An antibody at this site has to satisfy several kinds of chemistry in a small space. Aliphatic and aromatic side chains on the target's helices lie beside charged groups and a polar loop, and covering the nonpolar surface pays only if the neighbouring polar atoms still find water or a partner. The target is a Retrotransposon Copia-like N-terminal domain-containing protein from Pentapetalae, and the binder is an antibody Fv. All structures and binding effects described here come from computation, with no measurement behind them.

Target sequence: MAIVNLLPPSKGDHPGHLLVPIKLNRTNYPYWSKSMIHALTAKNKIGFINGSIEQPSEKDQPTEYTLWNQRNNMILSWLTHSVEPDLAKGVIHAKTAYQVWEDFKDQFS

Starting heavy and light variable domains: VH: EVQLVQSGAEVKKPGESLKISCQAFGYDDFLDPVEWIRQMPGQGLEWIGLIWPIDSKTNYNENFKGQATLSADKSSSTAYLQWSSLKASDTAMYFCAREPDGGGRSFALHYWGQGTMVTVSS VL: DVVMTQTPLSLPVTPGEPASISCTSGQSLLSSDGSRRLHWYLQKPGQSPKLLIYKVSNRASGVPDRFSGSGSGTDFTLKISRVEAEDVGVYFCSQFRNNRRTFGQGTKLEIK

Co-folded model of the target and the binder:
């Protein structure tokens, strides 16, 4: 898919980076979610959580899959670091940033 | 539940431009795309394109590139379709549509606006 | 763009009889998650289209169980087990892939 955002990571895209000023807890989902949406939009990564950037077939498109997976894993790391530790254990089993986002929405919204 | 309400019917002359609105009512986190579809009288459905309101990214049917322009205003929960240099063959019903908020990303269009009839005649 | 071809384009049916509509895509609709974004809509006279079936075989809320969908790869079918007068309208299949949508030409179902 030519419009999939497979460009190399930008200089500011580090897996351990805290994207929002607070961590998700059981009381602040509306604020946390809006802040995270703005952060991911600014990094041109919102497509990984809204579904506009689809996972390529590993079998049919292995190069595209590898680049997609690198970005997906970076965003998973950002999401995991942006939540309180007891919440991270509950959602770490998801393989995609999209699924983590949907799980948070279902659980806390 | 989302309800889509479109602007009213329009009568235009060839060469004029068009701007149709589609306002969403209900909860909206702007993470769903808004799609636009037209239907000429007695004809089938033609996809015009979509816009993701959160980042304004668009994708268009190649047949309408250069004629159709999609935009969104998150503050009013309104998406817009603009059409330049109308021809009589652009006479059609224009729909906006969206999938449900949340749940698996099916891109199934569950919510449809009521349609905006645009008549282009001299 | 993925071309979607519907047959038949006109389908007169006697009430109480079954009906079947075919939709064929120009390429596979299989997504990496194993699902297929092939949907069916009914447009009754004078109305906006309404979703009937999503992802091949799932009925939308409020859709009677006489409607069913099936298929795989490139070949898909909508079946109505017993046609009723309220089923009159134009049926469209639709696919969504790679941030783009296409529709079949439509099948006009009429009561004879």
């Amino acid at each position: 898919m030519a419009i999939v955002n497979l460009l190399p990571p930008s200089k500011g895209d580090h897996p351990g980076h805290l994207l929002v000023p607070i961590k998700l807890n059981r009381t602040n989902y509306p604020y946390w979610s809006k802040s995270m949406i703005h952060a991911l939009t600014a990094k041109n990564k919102i497509g990984f959580i809204n579904g506009s950037i689809e996972q390529p077939s590993e079998k049919d498109q292995p190069t595209e899959y590898t680049l997609w997976n690198q970005r997906n894993n970076m965003i998973l790391s950002w999401l995991t670091h942006s939540v309180e530790p007891d919440l991270a254990k509950g959602v770490i089993h998801a393989k995609t940033a999209y699924q983590v986002w949907e799980d948070f929405k279902d659980q806390f919204s | 539940e989302v309800q889509l309400v479109q602007s009213g019917a329009e009568v235009k002359k060839p060469g004029e431009s068009l701007k149709i609105s589609c306002q969403a009512f209900g909860y909206d986190d702007f993470l769903d795309p808004v799609e636009w579809i037209r239907q000429m009288p007695g004809q089938g459905l033609e996809w015009i394109g979509l816009i993701w309101p959160i980042d304004s990214k668009t994708n268009y049917n190649e047949n309408f590139k250069g004629q159709a322009t999609l935009s969104a205003d998150k503050s009013s929960s309104t998406a817009y379709l603009q059409w330049s240099s109308l021809k009589a063959s652009d006479t059609a019903m224009y729909f906006c549509a969206r999938e449900p908020d949340g749940g698996g990303r099916s891109f199934a269009l569950h919510y449809w606006g009521q349609g905006t009839m645009v008549t282009v005649s001299s | 763009d993925v071309v979607m071809t519907q047959t038949p384009l006109s389908l007169p049916v006697t009430p109480g009889e079954p009906a079947s509509i075919s939709c064929t895509s120009g390429q596979s609709l299989l997504s990496s998650d194993g699902s297929r974004r092939l949907h069916w809509y009914l447009q009754k006279p004078g109305q906006s289209p309404k979703l009937l079936i999503y992802k091949v075989s799932n009925r939308a809320s409020g859709v009677p169980d006489r409607f069913s969908g099936s298929g795989s790869g490139t070949d898909f079918t909508l079946k109505i087990s017993r046609v009723e007068a309220e089923d009159v309208g134009v049926y469209f299949c639709s696919q969504f892939r790679n941030n783009r949508r296409t529709f079949g030409q439509g099948t006009k179902l009429e009561i004879k």

Numbering runs sequentially along each chain; antibody residues are marked heavy or light, and the rest belong to the target. In the starting model, heavy Leu31 rests against Ile37, Ile46, Asn50 and Trp101, with heavy Ile54 and heavy Asp55 covering part of the same patch. Heavy Trp52 lies over Asn50 and Ser52, and heavy Lys57 hydrogen-bonds to Asn44. Heavy Arg105 engages Tyr98 and the backbone of Asn50. Salt bridges join heavy Asp29 and heavy Asp101 to Lys105, and light Arg37 to Glu54.

The first variant, light p.Ser32Asp in CDR-L1, comes out behind the starting design in the prediction. The serine only grazes Gln55, yet with aspartate the complex can no longer be modelled reliably. A new negative charge may be unwelcome beside a target loop that already carries Glu54 and Glu58.

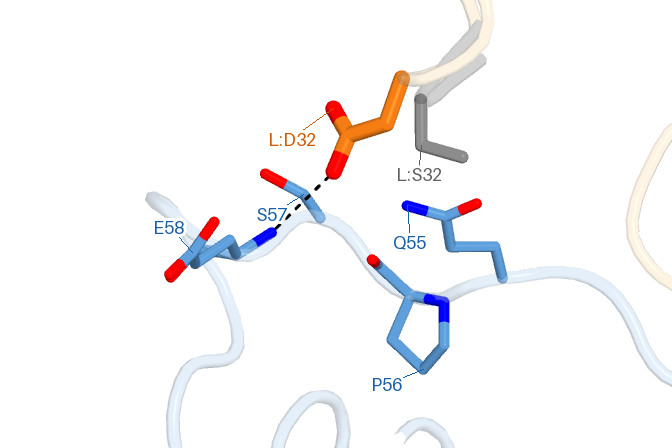
Light p.Ser32Asp near target Gln55, Pro56, Ser57 and Glu58, with the old side chain gray, the new one orange and target residues blue, as in every close-up. Throughout, dashed lines are the polar contacts of just the one model drawn; the text goes by what most predictions agree on, which may be fewer bonds.

Combining heavy p.Ile54Gly, p.Asp55Ala and p.Lys57Leu in CDR-H2 with light p.Ser32Gly puts the variant far behind in the prediction. Its placement is uncertain, but the chemistry removed is clear: the isoleucine that covers Ile37 and Ile46, the aspartate against Ile46, the amine that bonds to Asn44 and the serine near Gln55. The loss cannot be assigned to any one mutation.

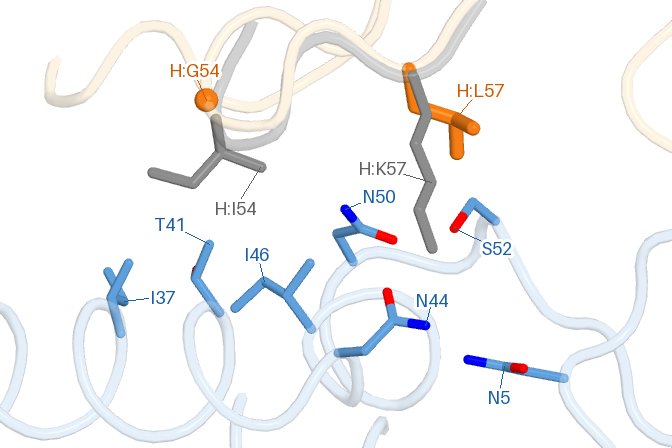
Heavy p.Lys57Leu and p.Ile54Gly, laid onto the earlier design's pose, near target Ile37, Thr41, Asn44 and Ile46.

Heavy p.Asp101Glu, in CDR-H3, also comes out far behind in the prediction. The aspartate forms a salt bridge with Lys105, whereas the glutamate variant has no dependable binding geometry. Since the charge is unchanged, the extra methylene presumably misplaces the carboxylate or disturbs the loop.

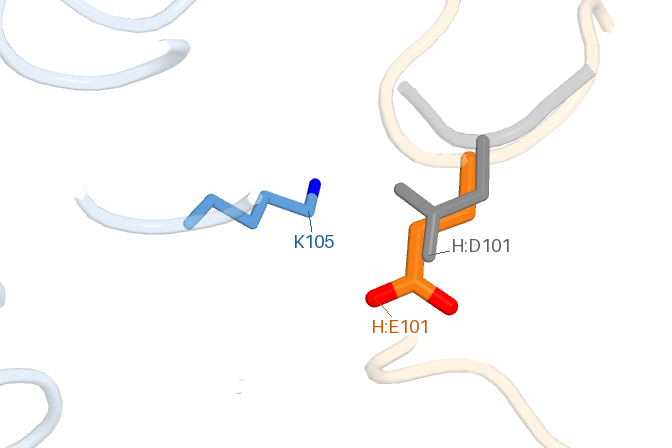
Heavy p.Asp101Glu, laid onto the earlier design's pose, beside target Lys105.

With heavy p.Asp55Val, the prediction falls far behind the starting design. The aspartate lies against Ile46, which might seem to invite a hydrophobic replacement, but the valine variant fails to settle convincingly on the target. A polar group may be needed here to shape the CDR-H2 turn or to face water.

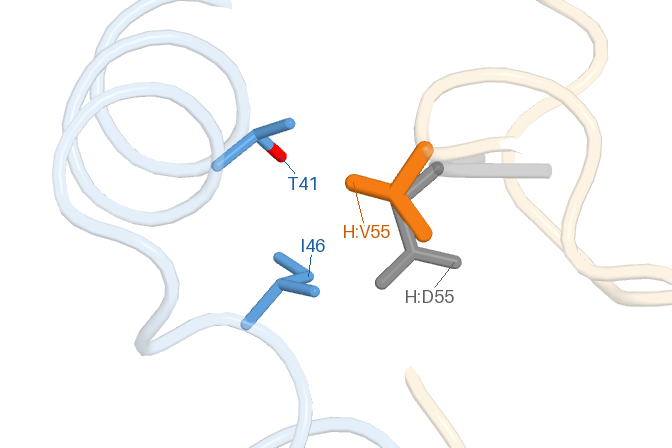
Heavy p.Asp55Val with target Thr41 and Ile46.

Heavy p.Asp55Ile comes out behind in the prediction, though by less than valine. Again the contact with Ile46 gives way to an uncertain arrangement, so nothing structural explains the difference between these branched side chains.

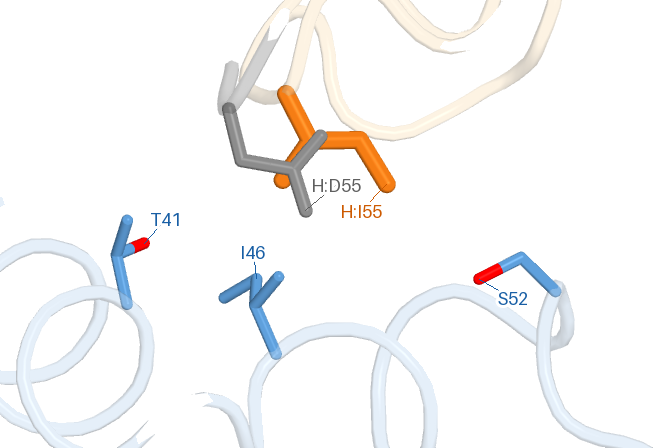
Heavy p.Asp55Ile with target Thr41, Ile46 and Ser52.

An aromatic replacement, heavy p.Asp55Phe, lands far behind in the prediction. No trustworthy model shows the ring taking over the contact with Ile46. Nonpolar side chains of different sizes and shapes all lose here, which suggests that polarity matters more than added hydrophobic surface.

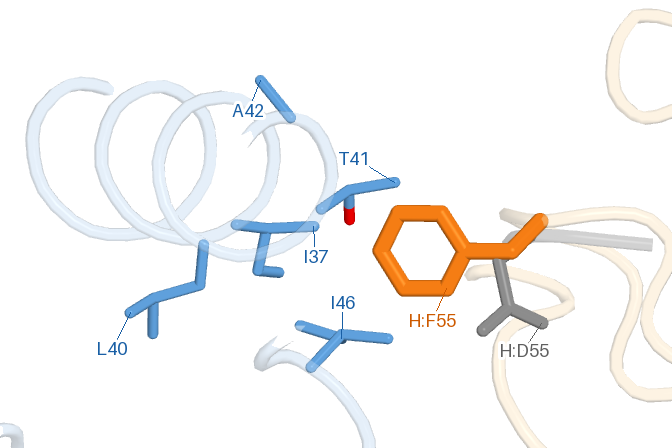
Heavy p.Asp55Phe, laid onto the earlier design's pose, near target Ile37, Leu40, Thr41, Ala42 and Ile46.

For heavy p.Lys57Ser, the prediction places the variant far behind. The lysine hydrogen-bonds to Asn44, and without it the docking becomes doubtful. Serine can also donate a hydrogen bond, but probably lacks the reach, and it gives up the positive charge.

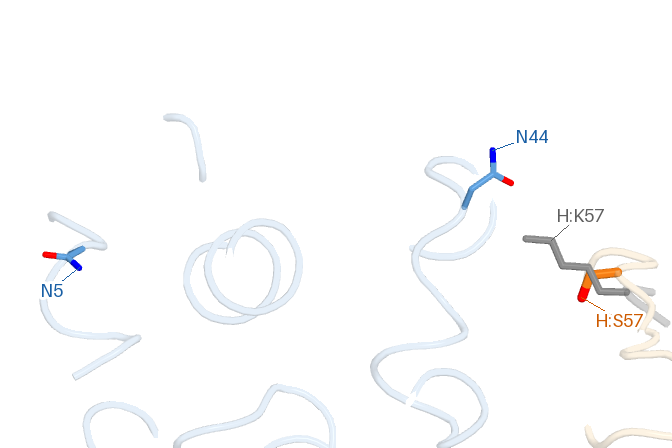
Heavy p.Lys57Ser with target Asn5 and Asn44.

Light p.Ser35Ile, in CDR-L1, comes out far ahead in the prediction and is carried forward. Neither side chain touches the target consistently, but the interface shifts elsewhere. Heavy Arg105 trades its hydrogen bond to the Asn50 backbone for one to the Phe48 backbone and settles against Gly51. Light Asn99 gains a bond to the Ser52 backbone, while heavy Asp55 eases away from Ile46. The isoleucine may act indirectly, by changing how the antibody's loops sit together.

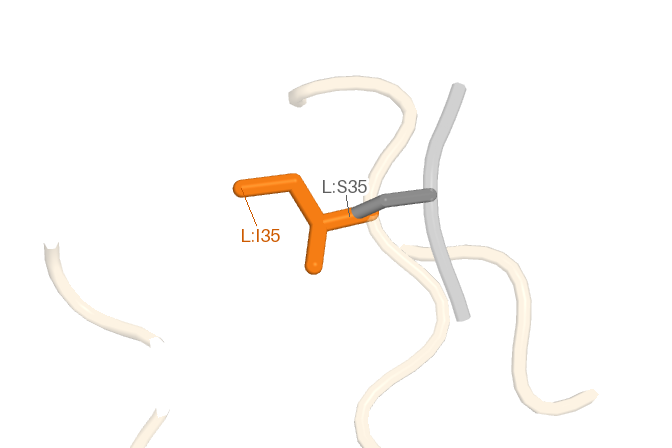
Light p.Ser35Ile, with no target residue close enough to be drawn.

On this new background, light p.Ser31Asn comes out about level in the prediction and is not kept. The serine brushes Glu54, and the asparagine makes no lasting contact, so that marginal touch appears to contribute little.

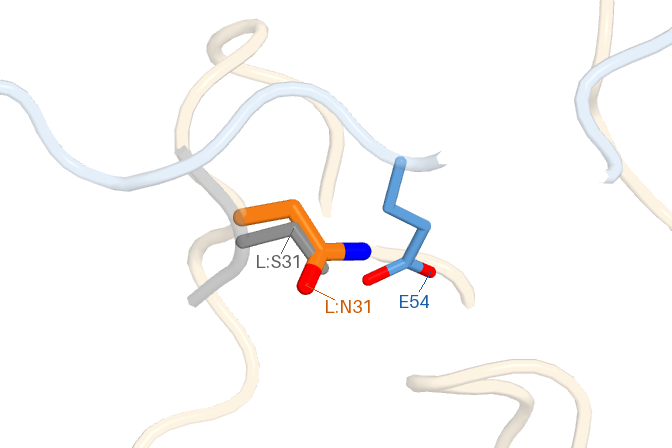
Light p.Ser31Asn beside target Glu54.

Heavy p.Asp32Asn, in CDR-H1, moves ahead in the prediction and joins light Ile35 in the best design so far. Neither residue has a persistent partner on the target, so contacts do not explain the gain. The amide keeps nearly the same shape while removing a negative charge, which might benefit the local electrostatics or the setting of neighbouring heavy Leu31.

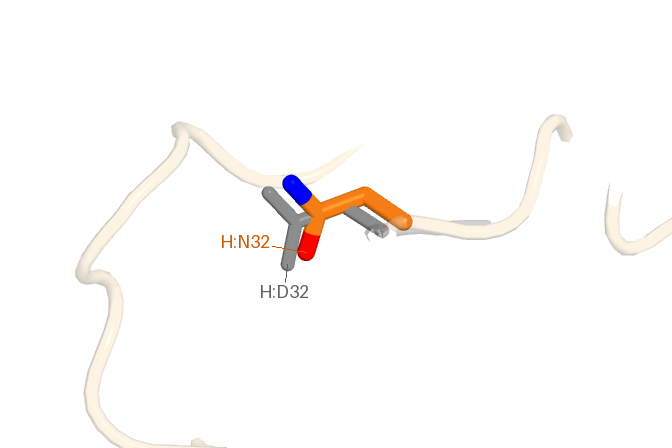
Heavy p.Asp32Asn, with no target residue within drawing range.

A variant carrying heavy p.Ile54Leu, p.Gly104Leu and p.Phe107Arg with light p.Asn99Ser comes out behind in the prediction. Heavy Leu54 still covers Ile37 and Ile46, and heavy Leu104 merely skims Tyr98 and Glu102. Heavy Arg107 replaces the phenylalanine's contact with Gly51 by a hydrogen bond to the Asn50 backbone. Light Ser99, however, loses the asparagine's backbone bond and close fit at Ser52. That is a plausible cost, although it is not isolated.

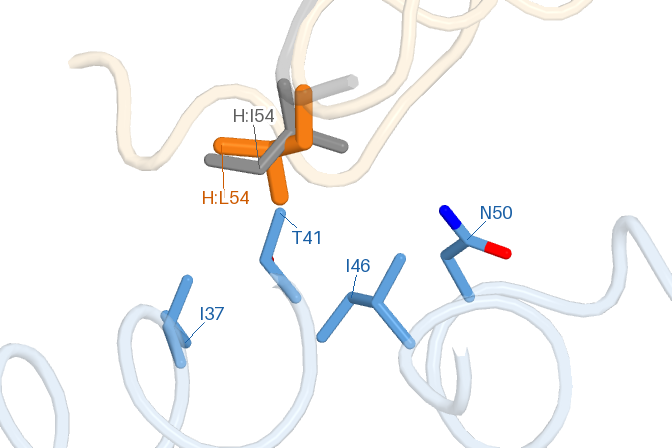
Heavy p.Ile54Leu with target Ile37, Thr41, Ile46 and Asn50.

Heavy p.Trp52Phe, p.Ile54Leu and p.Gly104Asp, together with light p.Arg97Gln, fall far behind in the prediction. Each new residue keeps its predecessor's partners: heavy Phe52 spans Asn50 to Ser52, heavy Leu54 meets Ile37 and Ile46, and heavy Asp104 and light Gln97 stay at the fringes of Tyr98 and Glu54, respectively. Elsewhere, heavy Asp55 gains contacts with Ile46 and Ser52, but heavy Leu31 slips from Ile37 to Ile49, heavy Arg105 loses a bond to the Ile49 backbone, and light Asn99 loosens against Ser52. These shifts, or the more negative net charge, could account for the result.

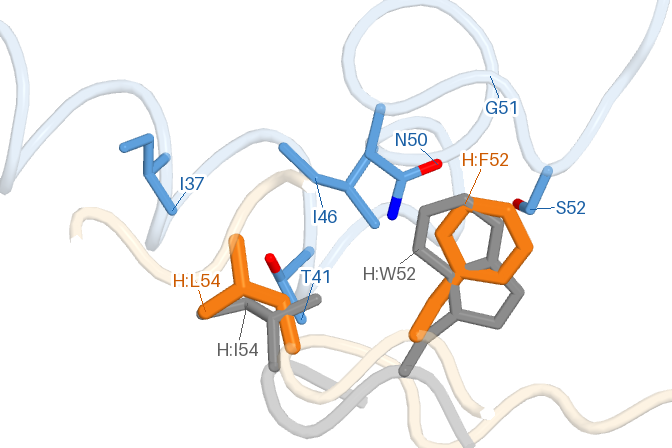
Heavy p.Trp52Phe and p.Ile54Leu with target Ile37, Ile46, Asn50, Gly51 and Ser52.

The combination of heavy p.Asp55Asn, p.Gly102Lys and p.Phe107Arg with light p.Ser32Gly comes out ahead in the prediction, and all four mutations are carried forward. Heavy Asn55 stays polar and, like the aspartate, lightly touches Thr41 and Ile46. Heavy Lys102 lies against Lys105, which the glycine hardly reaches, presumably using its aliphatic stem. Heavy Arg107 again exchanges contact with Gly51 for a bond to the Asn50 backbone. Light Gly32 gives up a bond that the serine has by now formed to the Gln55 backbone, but light Asp33 moves against that residue.

Heavy Leu31 also gains a backbone hydrogen bond to Asn50 in place of its packing there, and heavy Asp101 gains one to Lys105, while heavy Trp52 leaves Gly51. Credit belongs to the set, particularly as heavy Arg107 and light Gly32 have each appeared in a losing combination.

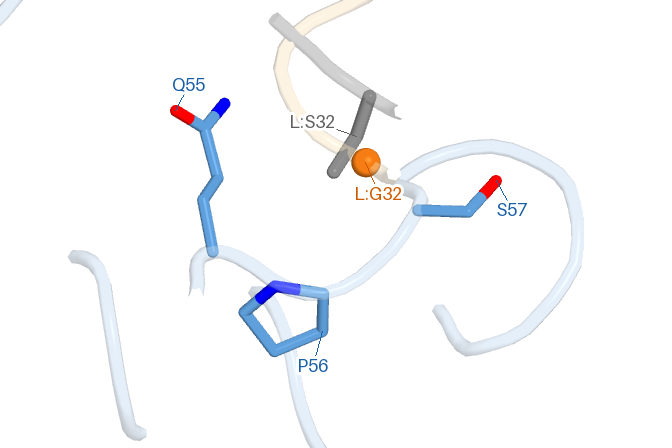
Light p.Ser32Gly with target Gln55, Pro56 and Ser57.

Heavy p.Ile54Phe comes out behind the best design so far in the prediction. The ring extends the isoleucine's contact with Ile37 to His38 and Thr41. Heavy Asp29 regains its salt bridge with Lys105, and heavy Arg105 its backbone bond to Tyr98, but the bond between heavy Leu31 and Asn50 disappears. The bulkier side chain may buy its extra surface by displacing a neighbour.

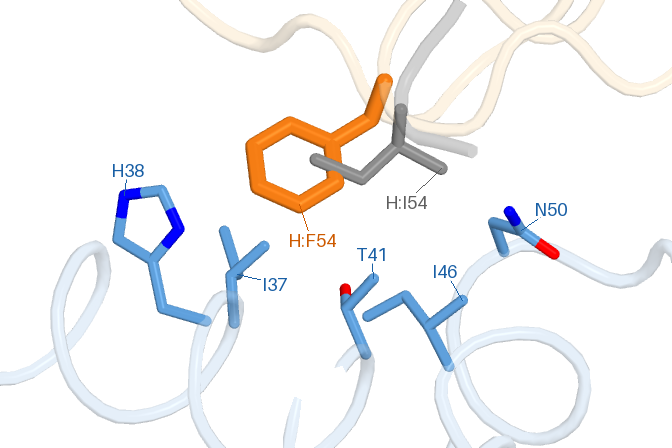
Heavy p.Ile54Phe with target Ile37, His38, Thr41, Ile46 and Asn50.

When heavy p.Leu31Phe and p.Ile54Val accompany light p.Phe96Met and p.Arg97Asn, the variant trails in the prediction. Heavy Phe31 reaches beyond Ile37 and Ile46 to Ile49, Asn50 and Trp101, but lacks the backbone bond to Asn50. Heavy Val54 meets Ile46 instead of Ile37. Light Met96 loses a faint contact with Glu54, which light Asn97 retains. Heavy Arg105 no longer bonds to the Ile49 backbone, and light Asn99 moves its bond from Ser52 to Gly51 while leaning on Glu54. Broader packing again coincides with disturbed hydrogen bonds, though no single mutation can be blamed.

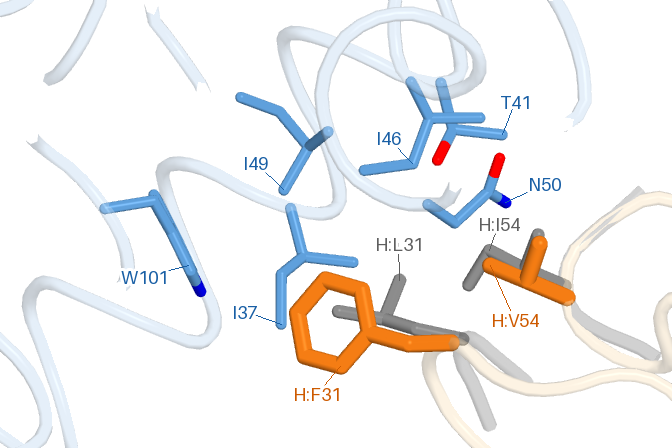
Heavy p.Leu31Phe and p.Ile54Val with target Ile37, Ile46, Ile49, Asn50 and Trp101.

Light p.Arg97Lys, in CDR-L3, finishes roughly even in the prediction and is not retained. Both cations sit at the edge of Glu54 and seem interchangeable. New polar links from heavy Asp29 to Lys105, heavy Lys57 to Ser52 and heavy Arg105 to Tyr98 bring no clear advantage.

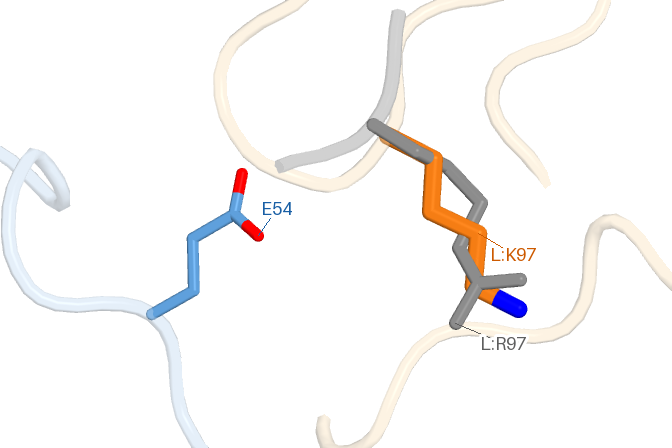
Light p.Arg97Lys beside target Glu54.

Heavy p.Arg105Gly comes out far behind in the prediction. The arginine bonds to the backbones of Phe48 and Ile49 and lies against Gly51 and Tyr98, whereas glycine only brushes Tyr98 and Glu102. Heavy Ile54 also leaves Ile37, and light Asp33 leaves Gln55. Added contacts from heavy Asp29 to Lys105, heavy Leu31 to Trp101 and heavy Lys102 to Asp106 do not compensate. A guanidinium is well suited to the exposed carbonyls near a helix end, and this one probably anchors the interface.

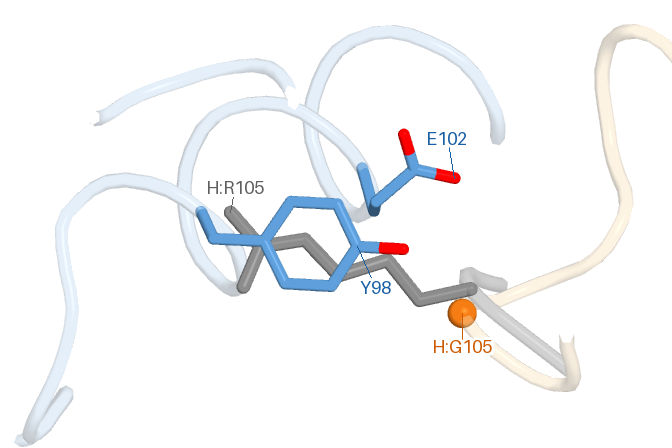
Heavy p.Arg105Gly, with the old binder laid onto the new pose, near target Tyr98 and Glu102.

The best design overall therefore carries heavy p.Asp32Asn, p.Asp55Asn, p.Gly102Lys and p.Phe107Arg with light p.Ser32Gly and p.Ser35Ile. It comes out far ahead of the starting design in the prediction, and its interface is modelled with confidence.

Its sequences are: VH: EVQLVQSGAEVKKPGESLKISCQAFGYDDFLNPVEWIRQMPGQGLEWIGLIWPINSKTNYNENFKGQATLSADKSSSTAYLQWSSLKASDTAMYFCAREPDKGGRSRALHYWGQGTMVTVSS VL: DVVMTQTPLSLPVTPGEPASISCTSGQSLLSGDGIRRLHWYLQKPGQSPKLLIYKVSNRASGVPDRFSGSGSGTDFTLKISRVEAEDVGVYFCSQFRNNRRTFGQGTKLEIK

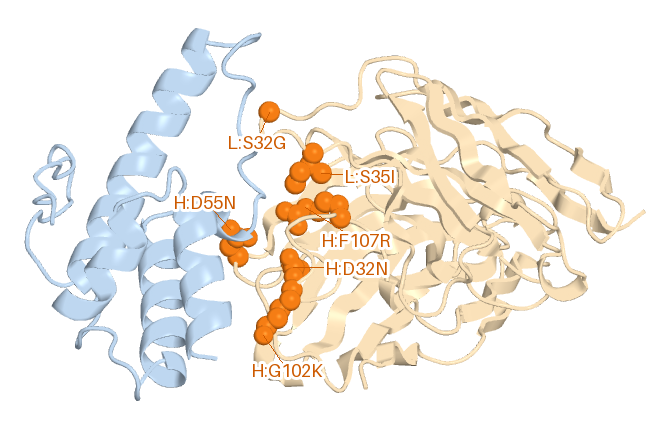
The whole final complex, with the target pale blue, the binder pale orange and side chains that differ from the start as orange spheres.

For this target, the predictions favor hydrogen bonds to the backbone from Phe48 to Glu54, supported by compact hydrophobic packing. Heavy Arg105 has the clearest case, serving Phe48 and Ile49 while resting on Tyr98. In the best model, heavy Arg107 and heavy Leu31 bond to Asn50, and light Asn98 and Asn99 continue along Ser52 and Glu54. Heavy Leu31 and Ile54 supply aliphatic cover for the Ile37 and Ile46 patch, heavy Trp52 lays a broad ring over Asn50 and Ser52, and heavy Asp101 and Lys102 meet Lys105. Away from the contact surface, the predictions prefer isoleucine at light 35 and a neutral amide at heavy 32.

They also favor a small polar residue at heavy 55 and, at least on the starting background, the long lysine at heavy 57. The changes to avoid are nonpolar side chains at heavy 55, glutamate at heavy 101, aspartate at light 32, removal of the heavy Arg105 side chain, and aromatic bulk on the hydrophobic patch where it costs backbone hydrogen bonds.